Nanobody variants against phosphoribosyl-dephospho-CoA transferase

A tryptophan on a strand near the N-terminus marks the site studied on phosphoribosyl-dephospho-CoA transferase, a surface that also takes in an alanine-rich helix and several loops. All structures and outcomes described here were computed predictions, and none was tested by experiment.

Target sequence: MAGRHALVWLRADAPSQALTPGAQPRLQAWFAAGFPAVVARRDGAEQPGQVRLGVPLPPAQGKQRIALCAQVSDIARSVPALALPEVISHAPPQWQAALHALQAQATAIGMQPRVFGSFAFQAVTGLPYVHAASDVDLLWTLDTPTQAHAVVTLLQQWEHVTARRADGELLLPDGNAVNWREYAGDAQQVLVKRNDGCRLLPRTALFPERCAA

Starting nanobody sequence: QVQLVESGGALVQPGGSLRLSCAASGFTFRIGGMRWYRQAPGKEREWVAAISRFVGLTTYEDSVKGRFTISRDDARNTVYLQMNSLKPEDTAVYYCAAYYAEWDPDSGEILFYTHWGQGTQVTVSS

Residues are numbered sequentially along each chain, not by an antibody scheme. Every swap was made in the binder, on the best design so far (the incumbent), and was carried forward only where stated.

The first variant, T58E, replaced a CDR2 threonine that grazed target R77. Its predicted engagement with the target remained about steady. The glutamate found no lasting partner, which suggests that lying near an arginine was not enough to produce a salt bridge.

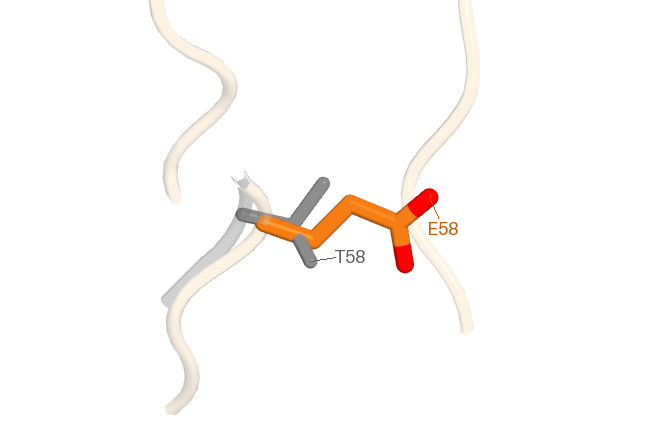
T58E, with the old binder laid onto the new pose, the old side chain gray and the new one orange; target residues, blue in close-ups, are too distant to appear here. These views use one predicted model apiece and draw its polar contacts as dashes; the description keeps to bonds found in a majority of the models.

R35N+L57I changed a CDR1 arginine that hydrogen-bonded to the backbone of target A32 and a CDR2 leucine that rested on target W9. Under these swaps, predicted affinity moved downward. The variant could not be placed reliably. Asparagine has less reach than arginine and isoleucine branches closer to the backbone than leucine, so either could have been responsible.

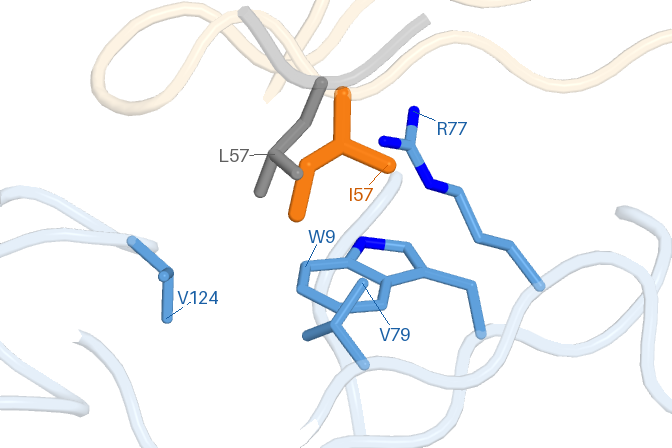
L57I with target W9, R77, V79 and V124.

R35V changed only the arginine that bonded to target A32. Carrying it, the nanobody was predicted to be a weaker binder than the incumbent. No dependable pose emerged, but a short, nonpolar valine probably could not supply the reach or polar contacts of arginine.

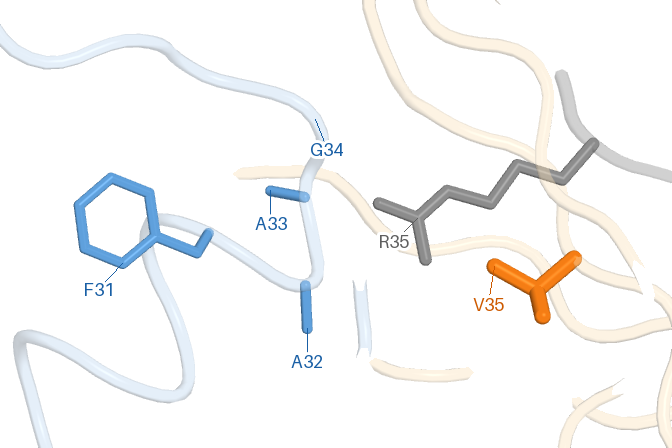
R35V with target F31, A32, A33 and G34.

W103Y exchanged the CDR3 tryptophan that lay against target loop residues A60 and P128. The computed outcome was negative for binding. The new contacts were uncertain, though the smaller tyrosine ring may have spanned the two loops less well.

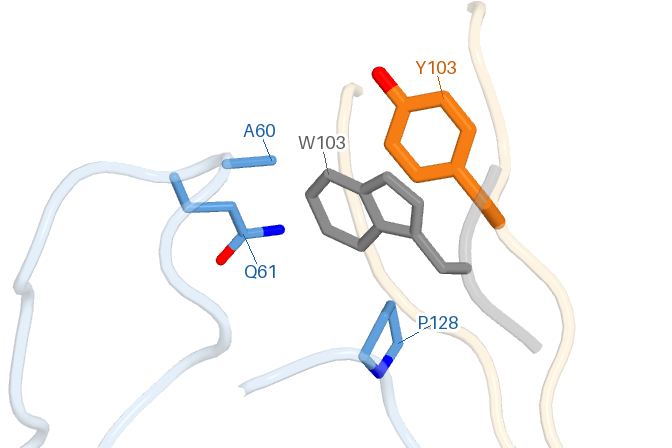
W103Y laid onto the earlier design's pose, with target A60, Q61 and P128.

L57Y put an aromatic ring in place of the CDR2 leucine on target W9. This variant's predicted engagement faded sharply, and its position on the target was unresolved. The space beside W9 may suit the shape of leucine and leave little room for a long, rigid ring.

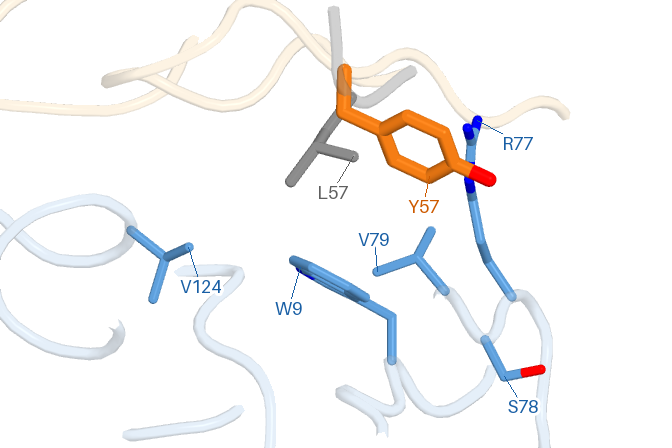
L57Y laid onto the earlier design's pose, with target W9, R77, S78, V79 and V124.

A101H+E109V altered CDR3, where the alanine sat against target F35 and the glutamate brushed target R26. Modelled affinity moved far downward, with no trustworthy pose. Histidine may have crowded F35 where a methyl group had fitted, although removing a negative charge near R26 could also have mattered.

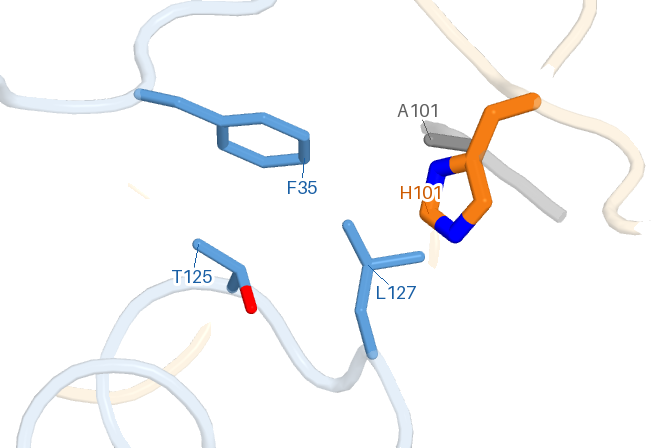
A101H with target F35, T125 and L127.

T59Q+F112D replaced a CDR2 threonine with no lasting contact and a CDR3 phenylalanine nestled among target A29, W30, A33 and F35. With both swaps, the nanobody was expected to bind far more weakly than the incumbent. Its placement was uncertain. Putting a charged aspartate on a nonpolar patch was the likelier cause, though the swaps were not separated.

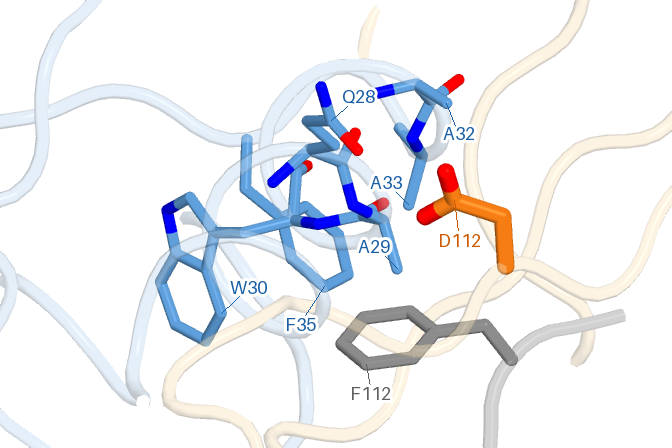
F112D laid onto the earlier design's pose, with target residues including A29, W30, A33 and F35.

F54M changed the CDR2 phenylalanine that contacted target L82, E86, H90, A123 and V124. Against the incumbent, the computed result was unfavorable for binding. No reliable contacts could be assigned, but flexible methionine may have filled this hollow less well than a flat ring.

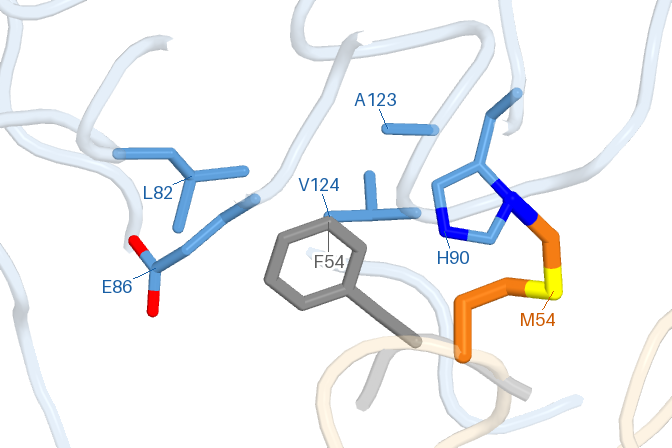
F54M with target L82, E86, H90, A123 and V124.

S52A+T59M changed two CDR2 residues, neither in consistent contact with the target. Predicted engagement intensified, and the variant became the incumbent. M59 lay against target R11 and A76, while A52 lightly touched target W9 and G34. Binder R35 traded its bond to target A32 for contact with A12, and binder R53 no longer rested on target V124. The added reach of methionine plausibly explained the gain, but neither swap was tested alone.

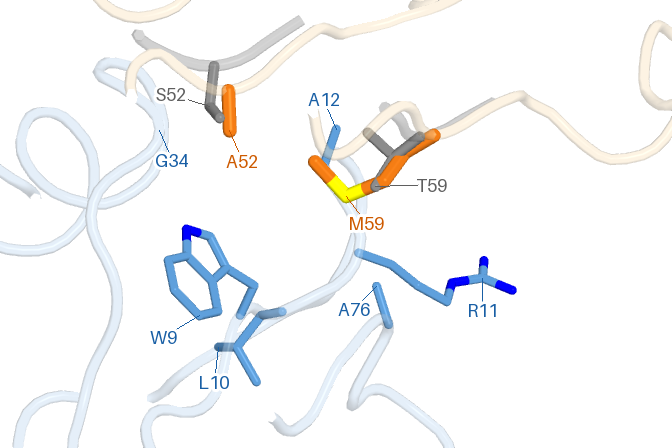
T59M+S52A, with the old binder laid onto the new pose, beside target W9, L10, R11, A12, G34 and A76.

Y99F removed the hydroxyl from a CDR3 ring lying on target A32 and A33. Predicted affinity moved upward, and the swap was kept. F99 had the same partners. Binder R35 left target A12 and regained its bond to A32, and binder I110 picked up target Q61. A wholly nonpolar ring may have suited the alanines because burying a hydroxyl without a partner is costly.

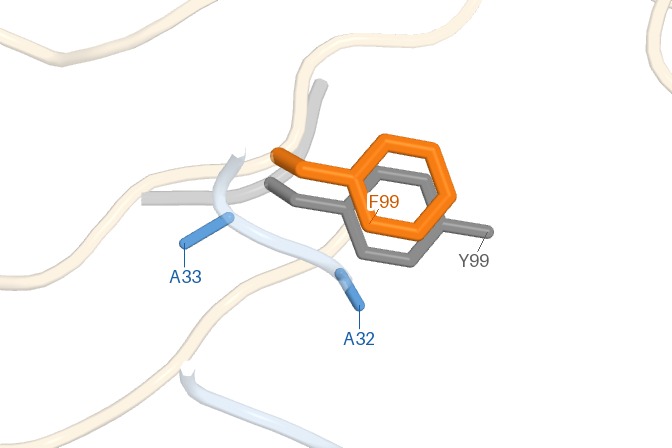
Y99F with target A32 and A33.

I110Y replaced the CDR3 isoleucine that touched target P58, Q61 and L127. Carrying it, the nanobody was predicted to be a far weaker binder than the incumbent. Y110 contacted target P128 and made a backbone hydrogen bond to Q61, but binder A101 lost target F35, and binder W103 lost target P58 and Q61. The bulkier residue apparently gained its contacts by displacing the rest of the loop.

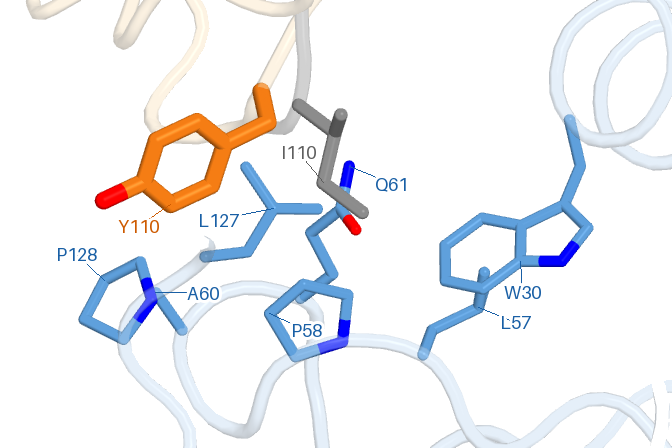
I110Y with target W30, L57, P58, A60, Q61, L127 and P128.

R35I+G56D+I110Y combined that tyrosine with swaps at CDR1 R35, then bonded to the backbone of target F31 and A32, and CDR2 G56, which skimmed target R77. The computed outcome was strongly negative for binding, and no pose was credible. I110Y alone could have accounted for this, so little could be concluded about the other swaps.

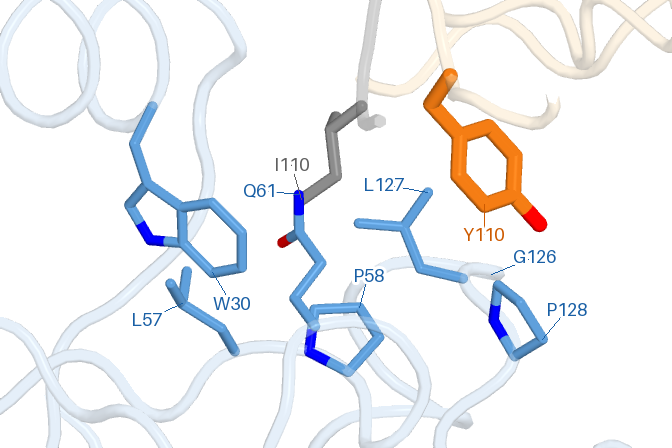
I110Y, with the variant laid onto the earlier design's pose, near target residues including P58, Q61, L127 and P128.

E102S shortened a CDR3 glutamate in marginal contact with target L127. Predicted engagement stayed about level, and the incumbent stood. Serine made the same faint contact, suggesting that the charge contributed little.

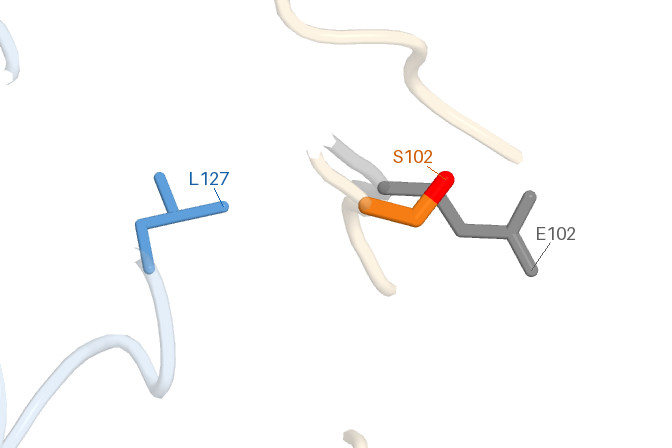
E102S with target L127.

G33A added a methyl group to a CDR1 glycine that just reached target A33. Modelled affinity rose, and the swap was carried forward. Binder A33 now pressed against target A33, and their backbones formed a hydrogen bond. Alanine is less flexible than glycine and may have steadied the loop in a shape that allowed this bond.

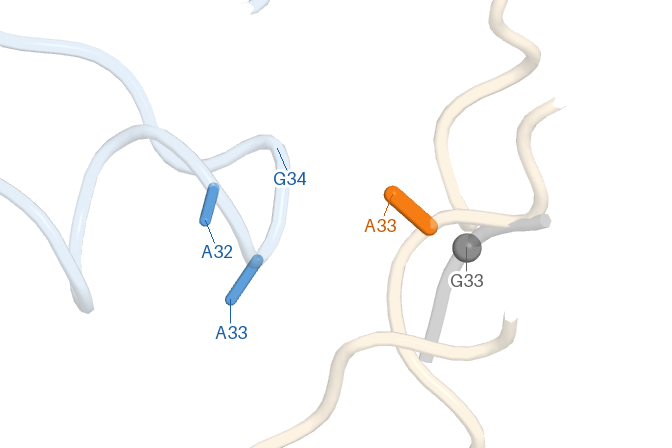
Binder G33A with target A32, A33 and G34.

R30K+R35L+F54L spanned CDR1 and CDR2. Binder R30 had no stable partner, R35 formed a salt bridge with target D13 and bonded to the backbone of F31 and A32, and binder F54 lay on target L82, A123 and V124. The variant was expected to bind more weakly than the incumbent. K30 stayed free, L35 only grazed target A12 and A32, and L54 met target L82, H90 and V124, while neighboring contacts shifted. Losing the polar contacts of R35 or the ring of F54 could each have contributed.

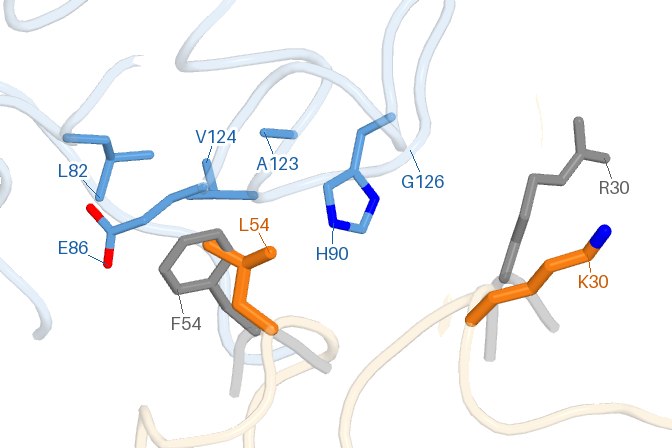
F54L+R30K with target L82, E86, H90, A123, V124 and G126.

R35Y+F112Y replaced the same R35 and the CDR3 phenylalanine on target R26, A29 and W30. The computed comparison was negative for binding. Y35 kept hydrogen bonds to target F31 and A32 but had no salt bridge, and Y112 retained target A29 and W30 but not R26. Binder M59 gained target W9, while the backbone bond between binder A33 and target A33 disappeared. The losses probably outweighed the gain, though neither swap could be singled out.

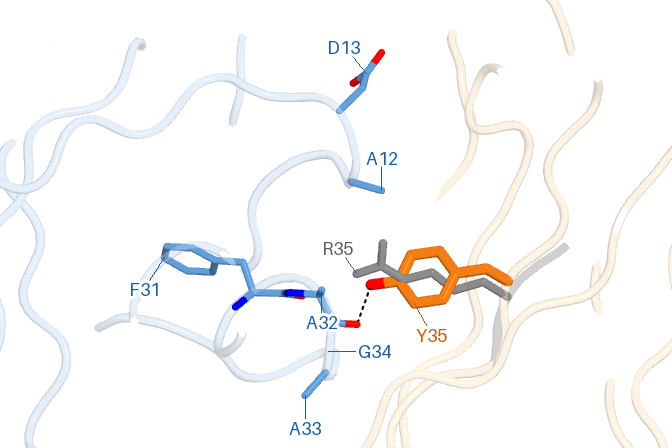
R35Y with target A12, D13, F31, A32, A33 and G34.

F29K+A33S+Y100R changed a CDR1 phenylalanine with no lasting contact, the CDR1 alanine bonded to target A33, and a CDR3 tyrosine that brushed that same target residue. Predicted engagement strengthened, and all three swaps were kept. S33 preserved the backbone bond and added a hydrogen bond to the backbone of target A32, which binder R35 gave up. Neither K29 nor R100 held a target contact. The small, polar serine offered the most direct explanation, but indirect effects of the other swaps remained possible.

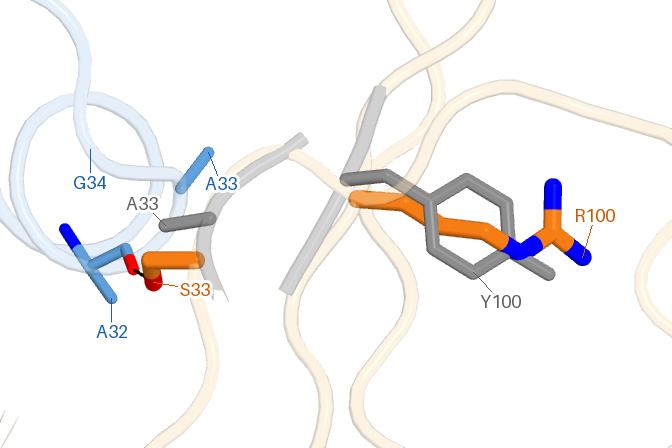
Binder A33S+Y100R with target A32, A33 and G34.

M59F+E102A+G108H altered the CDR2 methionine on target R11, A12 and A76, the CDR3 glutamate grazing target L127, and a CDR3 glycine whose backbone bonded to target Q61. Predicted affinity fell steeply. The nanobody adopted a different pose, with F59 on target P58, Q61, L127 and P128, H108 just reaching target R77, and A102 free. Added bulk at position 59 or 108 may have disrupted the earlier fit.

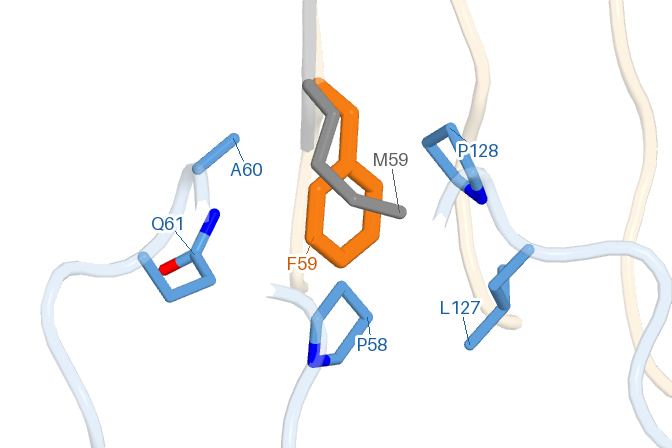
M59F, with the old binder laid onto the new pose, beside target P58, A60, Q61, L127 and P128.

The best design overall carried F29K+G33S+S52A+T59M+Y99F+Y100R. It was predicted to bind far better than the starting nanobody, and its interface was modelled with confidence.

Final sequence: QVQLVESGGALVQPGGSLRLSCAASGFTKRIGSMRWYRQAPGKEREWVAAIARFVGLTMYEDSVKGRFTISRDDARNTVYLQMNSLKPEDTAVYYCAAFRAEWDPDSGEILFYTHWGQGTQVTVSS

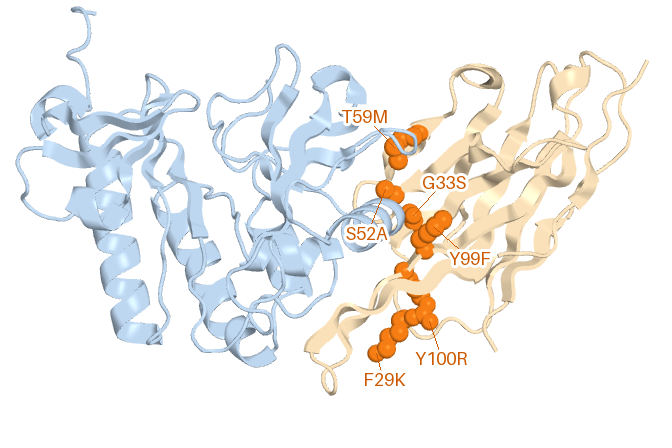
The whole final complex, with the target pale blue, the binder pale orange and side chains that differ from the start as orange spheres.

Taken together, the predictions favored a largely nonpolar interface secured by hydrogen bonds to the target backbone. In CDR2, they favored an aromatic F54 against target L82, A123 and V124, aliphatic V55 and L57 on target W9, and a long, flexible M59, introduced with A52, reaching target R11, A12 and A76. Framework W47 covered target A12 and D13. In CDR3, they favored phenylalanines at 99 and 112 along the target helix from R26 to A32, a small A101 against target F35, and W103 with a compact I110 on the target loops bearing P58 and L127. Hydrogen bonds came from binder S33 to target A32 and A33, binder R30 to target A123 and V124, and the backbone of binder G108 to target Q61.

The predictions also favored keeping binder R35: every variant that replaced it fared worse, although it was not among the main contacts of the final design. They disfavored tyrosine at binder positions 57, 103 and 110 and methionine at 54, each tested alone. On the less certain evidence of combined swaps, they also disfavored a negative charge at 112 and bulky rings at 59, 101 or 108.